Biochemist: The site on the RNA-binding protein KhpA sets positive charges and a glycine-rich loop beside hydrophobic side chains. How does one antibody Fv accommodate all three?

The target sequence is: MRDLVLWLARELVERKDGVKVEVLERDRSTVLELSVAPDDLGRVIGRGGRTAKALRTVLDAAARREGRRAVLDILD

The starting Fv is: VH: QVQLQESGPGLVKPSQTLSLTCSFSGFSLSTKGQGVGWIRQPSGKGLEWLAHIHYDDSKNYNPSLKSRLTISKDTSKNQVSLKITSVTAADTAVYFCAHLDDKINAFAYWGQGTLVTVSS VL: DIQMTQSTSSLSASVGDRVTITCRASQSIGILLNWYQQKPGKAVKLLIYYAKLLQSGVPSRFSGSGSGTDYTLTISSLQQEDFATYFCQQSYDDVLTFGQGTKLEIK

Here is the predicted structure of the unmutated complex.
């Protein structure tokens, strides 16, 4: 799940080296914290949050294949 | 640099169609990620989003007004138009147009507003 | 529709005060929250986007915070030119909504 989000975010941004994903395990879910360079935040979020929603949909599908719940948090 | 200016009729009679035009400079609706929105404010009241249109001609309308609203653009003239049909006194407000920027998901620059009064 | 609530409609303060204005969303909107300033006779001005990023030309005494449902706009040392009405607005949904506004007045 972490590598998937990292790959997708790196394809969306200009500063690939500014992309970081931190994983926080919780009792019933995994939290993925995505960070990008400030100038790239709009590229990951997209119009009306549509790109971020697409990222969450892909993450949800990957998590379901593993029988897990995952949450994507996009940090500034 | 980015500038927007609203123009409208000032006074409209009930049941008529209100037509507004936004003329802008400093950006183009031929450029990806650019858009224009309309927001209104009745006297002493808050801001109400009406509609917006993007460079790719996608549109969104306030659902409480959707049947009465039509937004359109003329990219070559740097203009966006809004029509509101069947107006009533409740449509009396200051009308603003604003530059909608997909990169920041916000109304980045606003016009000064134009007052429209609906009166019999 | 996502309802945006500014519980304080009017707020009195003096020059030099630290002022906070609050905004609550009826559901989680993440960071898709904007702040605007309106003064009589002037165009509305974007202050903050993505909950806490300053628009170009906005003084650093303005700051935003929050995520999820609860957001704040802070003015660290109030200036004479900051007396205005402040609106929050969400961009999470295709249907855009504003808070009712908070008018900041001279005490």
């Amino acid at each position: 799940m972490r590598d998937l989000v990292l790959w997708l975010a790196r394809e969306l941004v200009e500063r690939k080296d500014g992309v970081k994903v931190e994983v926080l395990e919780r009792d019933r879910s995994t939290v993925l914290e995505l960070s990008v360079a400030p100038d790239d935040l709009g590229r990951v979020i997209g119009r009306g949050g549509r790109t971020a929603k697409a990222l969450r949909t892909v993450l949800d599908a990957a998590a379901r294949r593993e029988g897990r719940r995952a949450v994507l948090d996009i940090l500034d | 640099q980015v500038q927007l200016q609203e123009s409208g009729p000032g006074l409209v009679k009930p049941s008529q169609t209100l037509s507004l035009t936004c003329s802008f400079s400093g950006f183009s609706l031929s450029t990806k990620g650019q858009g224009v929105g309309w927001i209104r404010q009745p006297s002493g009241k808050g801001l109400e989003w009406l509609a917006h249109i993007h460079y790719d001609d996608s549109k969104n309308y306030n659902p409480s007004l959707k049947s009465r609203l039509t937004i359109s653009k003329d990219t070559s003239k740097n203009q966006v138009s809004l029509k509101i049909t069947s107006v009533t006194a409740a449509d009396t407000a200051v009308y603003f147009c604003a530059h909608l920027d997909d990169k920041i998901n916000a109304f980045a620059y606003w016009g000064q507003g134009t007052l429209v009064t609906v009166s019999s | 529709d996502i309802q945006m609530t500014q519980s304080t409609s009017s707020l009195s303060a003096s020059v030099g005060d630290r002022v906070t204005i609050t905004c609550r969303a009826s559901q989680s909107i993440g960071i898709l929250l904007n702040w605007y300033q309106q003064k009589p006779g002037k165009a509305v001005k974007l202050l903050i986007y993505y909950a806490k990023l300053l628009q170009s030309g906005v003084p650093s005494r303005f700051s935003g915070s929050g995520s999820g449902t609860d957001y704040t706009l802070t003015i660290s040392s109030l200036q004479q030119e900051d007396f205005a009405t402040y609106f929050c607005q969400q961009s999470y949904d295709d249907v855009l909504t504003f808070g009712q506004g908070t008018k900041l007045e001279i005490k």

Structural biologist: We can compare variants, bearing in mind that every structure and binding outcome here is computed, not measured. HC and LC mark the antibody's heavy and light chains, each numbered sequentially, and unprefixed residues belong to KhpA. The parent is the best design so far.

Biochemist: How does HC N105R affect the bound state?

Structural biologist: It is predicted to destabilise it greatly. HC N105, in CDR-H3, hydrogen-bonds to the backbone of G46 and G48. With arginine, no reliable pose emerges, perhaps because the long side chain cannot fit so close to the loop.

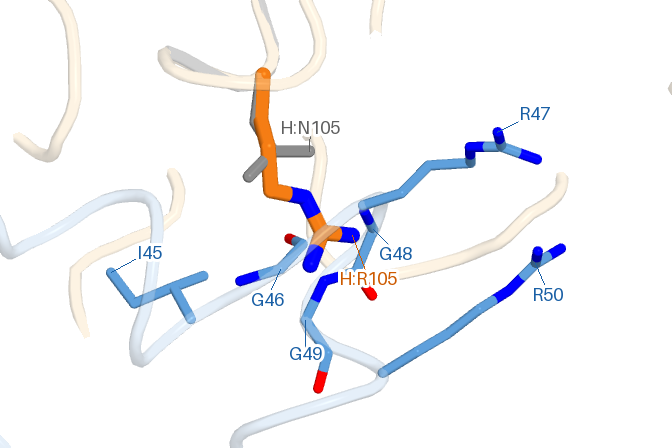
HC N105R laid onto the parent's pose near target G46, R47 and G48, with the old side chain gray, the new one orange and target residues blue. Throughout, dashed lines are the polar contacts of just the one model drawn; the text counts only contacts that most of the models share.

Biochemist: Briefly, HC D102S and binding?

Structural biologist: Predicted binding is impaired. HC D102, also in CDR-H3, lies against R47 and forms a salt bridge with it. Serine has no charge to offer, which may explain the loss, though this design's placement is uncertain.

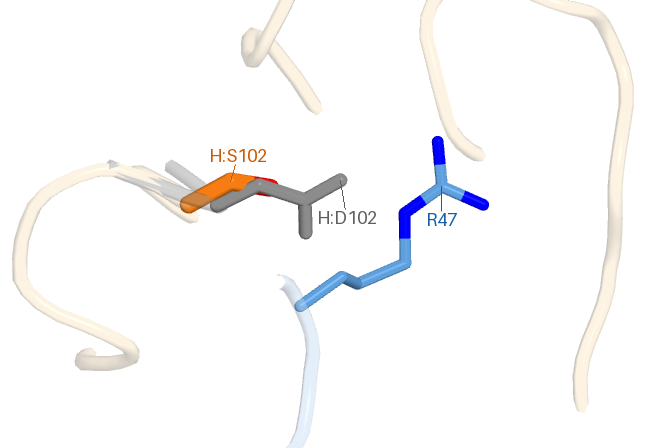
HC D102S beside target R47.

Biochemist: Does the design with HC Y55F and HC D56S bind less well than the parent?

Structural biologist: Yes, far less well in the prediction. In CDR-H2, HC Y55 only grazes R47, whereas HC D56 pairs with its charge. I suspect the missing carboxylate, but the substitutions come together and the new contacts are unresolved.

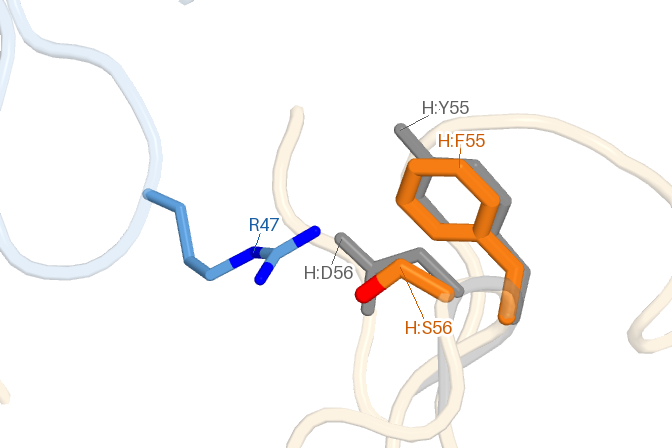
HC Y55F and HC D56S laid onto the parent's pose beside target R47.

Biochemist: Is HC H54Y worth synthesizing for tighter binding?

Structural biologist: No, it is expected to bind worse. HC H54, in CDR-H2, rests against R47 and hydrogen-bonds to it. The larger tyrosine may not reproduce that geometry, although there is no dependable pose to check.

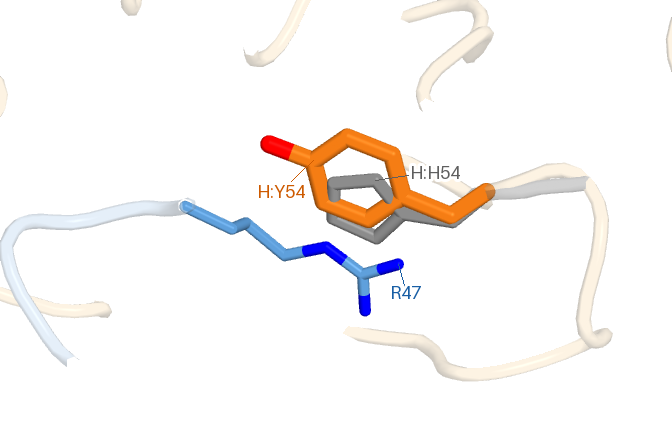
HC H54Y overlaid on the parent's pose next to target R47.

Biochemist: If we make HC S58E, do we lose affinity?

Structural biologist: No, predicted affinity rises sharply. The CDR-H2 serine hydrogen-bonds to R47, while glutamate forms salt bridges with both R47 and R50. Its added reach and negative charge plausibly let it serve both arginines. LC K52 also gains a hydrogen bond to the D76 backbone. This design becomes the parent.

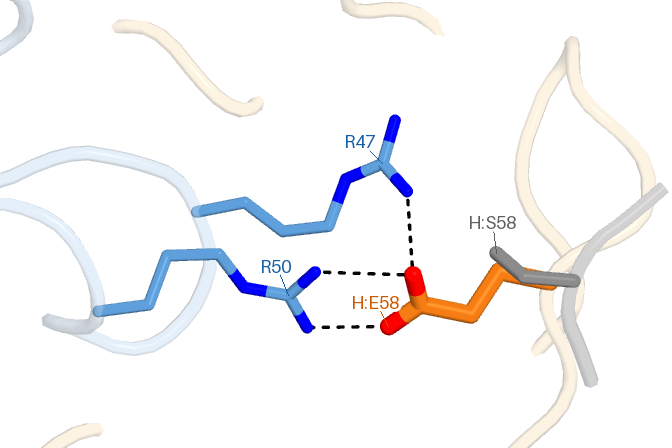
HC S58E with target R47 and R50.

Biochemist: In which direction do HC Y55L and LC I31L together push binding?

Structural biologist: Steeply downward, by prediction. HC Y55 is marginal to R47, while LC I31, in CDR-L1, sits against I45 and D76. Leucine removes an aromatic ring at one position and moves a branch at the other. Either could spoil the fit, and the variant cannot be placed with confidence.

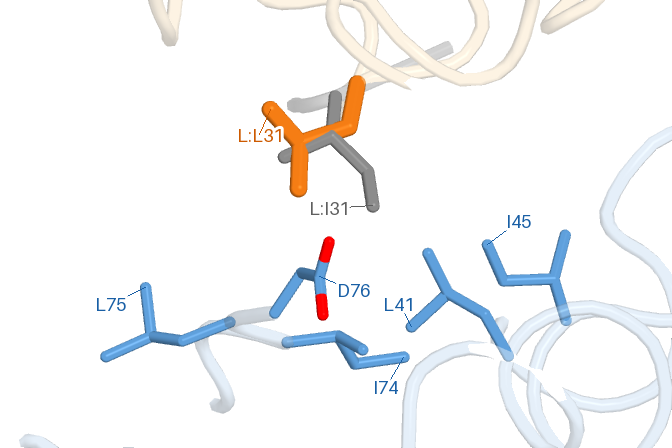
LC I31L near target L41, I45 and D76.

Biochemist: What does HC D102S do to the bound state now that HC E58 is present?

Structural biologist: The modelled complex is again destabilised. Serine only brushes R47, where aspartate supplies packing and a salt bridge. The hydrogen bonds from HC H54 to R47 and LC K52 to the D76 backbone also disappear. Apparently the added glutamate cannot stand in for this aspartate.

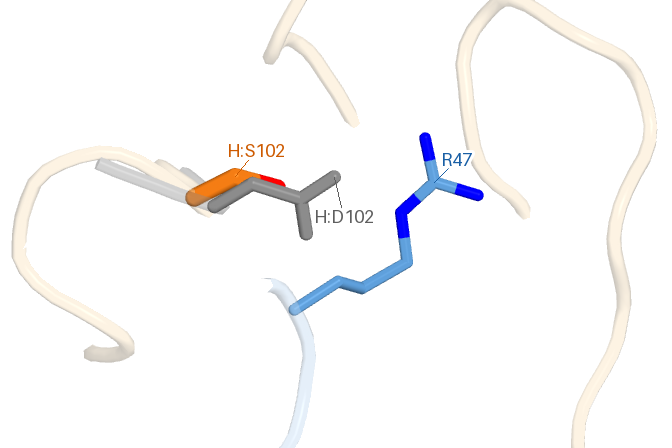
HC D102S next to target R47.

Biochemist: In brief, what about HC N105Y?

Structural biologist: It badly impairs predicted binding. No trustworthy pose replaces the one with asparagine bonded to G46 and G48. Glycines leave their backbone accessible to a compact amide, and a bulky ring probably cannot use that opening.

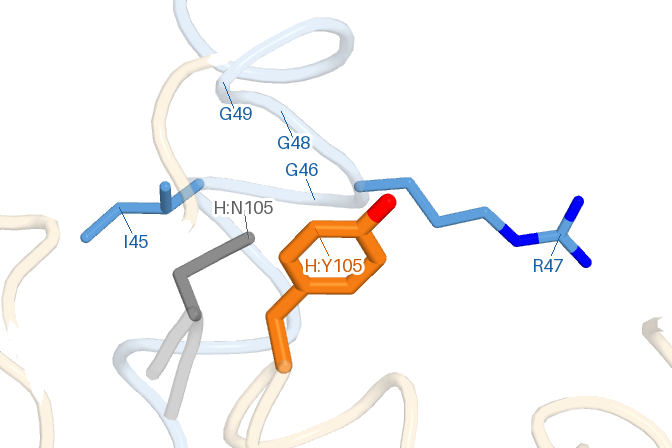
HC N105Y beside target residues I45 to G49.

Biochemist: Do HC Y55D and LC Y50I together give weaker binding than the parent?

Structural biologist: Yes, much weaker, as modelled. HC D55 gains a salt bridge to R47. In CDR-L2, however, LC Y50 covers L41, G42 and I45, and isoleucine retains only L41. LC I31 also loses D76, LC L32 meets G48, and HC K103 approaches the similarly charged R43. Reduced helix coverage may outweigh the new bridge, but neither substitution is tested alone.

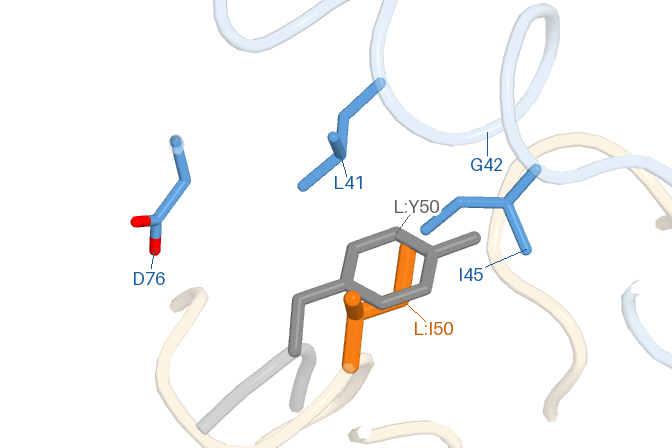
LC Y50I with target L41, G42 and I45.

Biochemist: Would HC N105L be worth making for a tighter binder?

Structural biologist: No, it is predicted to bind far worse, and its pose is uncertain. Leucine is close to asparagine in size, but its side chain cannot hydrogen-bond to G46 and G48. Taken with arginine and tyrosine, this suggests that the loop needs precisely placed polar groups, and that bulk alone is not the explanation.

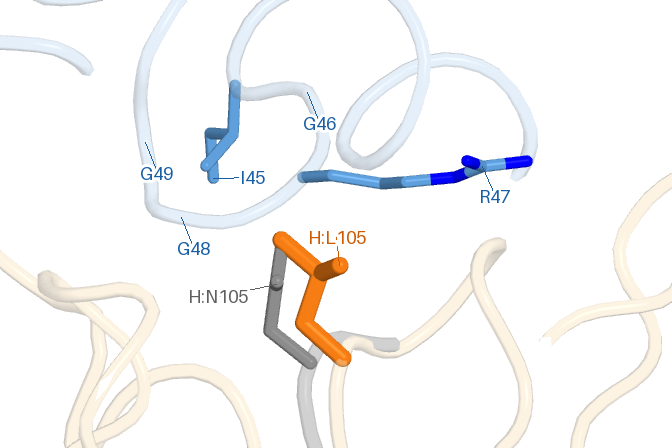
HC N105L near target G46, R47 and G48.

Biochemist: Do we lose affinity with LC Y92A plus LC D93T?

Structural biologist: No, computed affinity improves. In CDR-L3, LC Y92 lies against K53 and makes a backbone hydrogen bond to it, while LC D93 has no steady partner. Both replacements merely skim G48, and LC K52 loses its hydrogen bond to the D76 backbone. These contacts do not explain the gain. Both substitutions carry forward into the new parent.

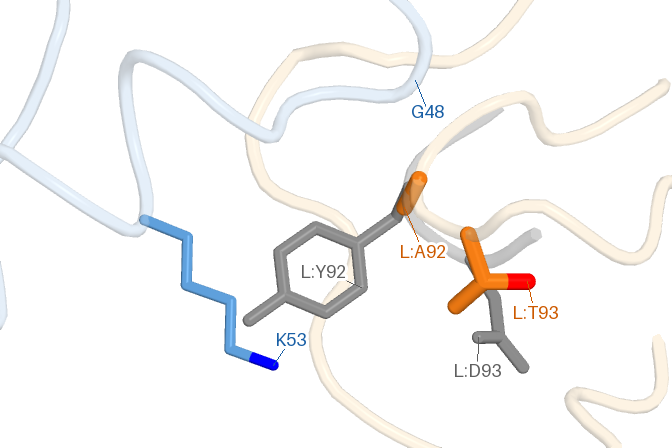
LC Y92A and LC D93T with target G48 and K53.

Biochemist: Which way does HC D56N push binding?

Structural biologist: Downward, in the prediction. The salt bridge to R47 gives way to a glancing contact. Asparagine keeps roughly the shape of aspartate without its charge, so the charge seems to be what matters here.

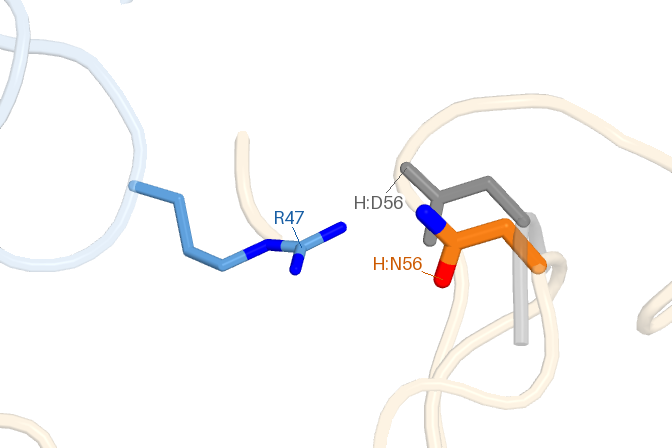
HC D56N beside target R47.

Biochemist: How would you characterise the impact of LC L32V on the bound state?

Structural biologist: It is predicted to be stabilised. This CDR-L1 position contacts I45 with either side chain, but with valine, neighbouring LC I31 also reaches L41. The shorter residue may let the loop settle against the helix. This design is now the parent.

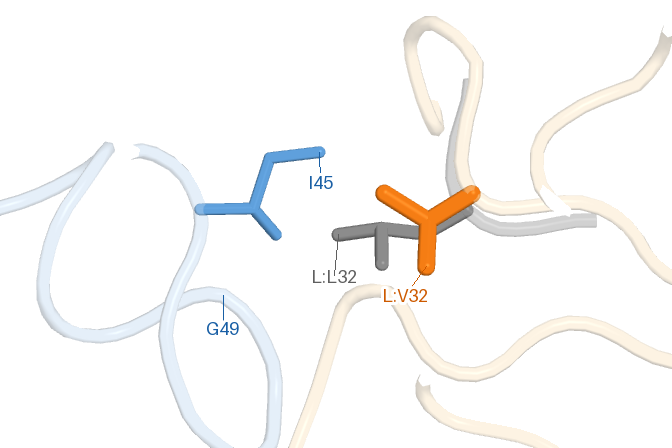
LC L32V with target I45 and G49.

Biochemist: Does combining LC I31M with LC L53G weaken binding?

Structural biologist: Yes, the predicted loss is large. LC I31 nestles against L41, I45 and D76, whereas methionine scarcely reaches I74. Glycine gives up the light contacts of LC L53, in CDR-L2, with P38 and L41. Packing of HC K103 against D39 and LC K52 against D76 also goes, although LC T93 gains a backbone hydrogen bond with G48. The hydrophobic fit seems to loosen, through either substitution or both.

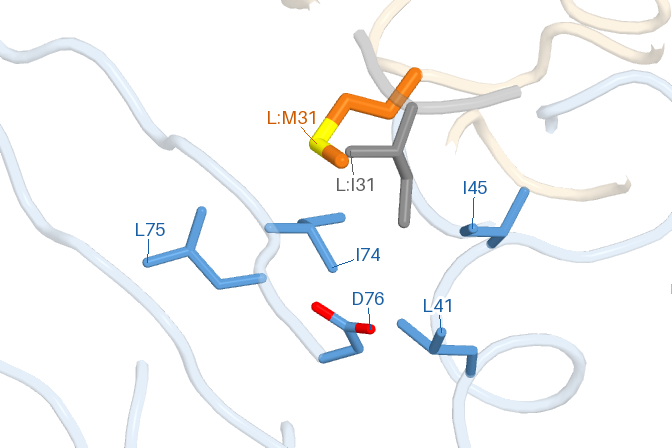
LC I31M near target L41, I45, I74 and D76.

Biochemist: Is LC T93S worth synthesizing to tighten binding?

Structural biologist: Probably not, since predicted binding is about the same. Threonine's faint contact with G48 becomes a hydrogen bond between the two backbones, but HC D102 loses its packing against R47. Those changes may cancel, and the parent stays.

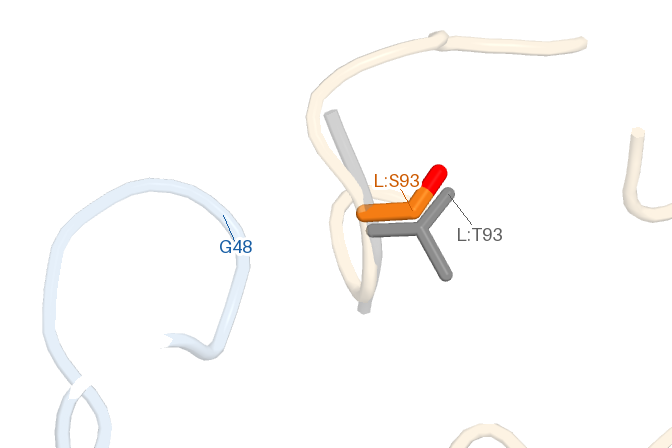
LC T93S beside target G48.

Biochemist: Which design comes out best overall?

Structural biologist: The one carrying HC S58E, LC L32V, LC Y92A and LC D93T. It is predicted to bind far better than the start, with a confidently modelled interface.

Its sequence is: VH: QVQLQESGPGLVKPSQTLSLTCSFSGFSLSTKGQGVGWIRQPSGKGLEWLAHIHYDDEKNYNPSLKSRLTISKDTSKNQVSLKITSVTAADTAVYFCAHLDDKINAFAYWGQGTLVTVSS VL: DIQMTQSTSSLSASVGDRVTITCRASQSIGIVLNWYQQKPGKAVKLLIYYAKLLQSGVPSRFSGSGSGTDYTLTISSLQQEDFATYFCQQSATDVLTFGQGTKLEIK

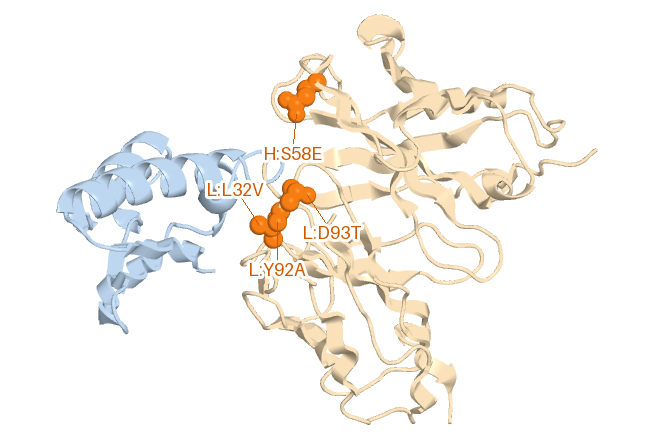
The whole final complex, with KhpA pale blue, the Fv pale orange and side chains that differ from the start as orange spheres.

Biochemist: So what does KhpA want from a binder?

Structural biologist: The predictions favor an acidic cradle around R47: aspartates at HC 56 and HC 102, histidine at HC 54, and a glutamate at HC 58 that also reaches R50. They favor asparagine at HC 105 for the glycine loop's backbone.

Against L41 and I45, they favor valine at LC 32, with isoleucine at LC 31 and tyrosine at LC 50, though the last two rest on paired substitutions. Alanine at LC 92 is favored alongside threonine or serine at LC 93. Salt bridges from LC D94 to R50 and LC K52 to D76 complete the modelled interface but are not tested directly.

The predictions argue against neutralising the acids around R47, putting tyrosine at HC 54, or replacing the HC 105 amide with something bulky or hydrophobic. Be cautious about reducing coverage of the helix, and about HC Y55, since every design that changes it fares far worse, though always with a second substitution.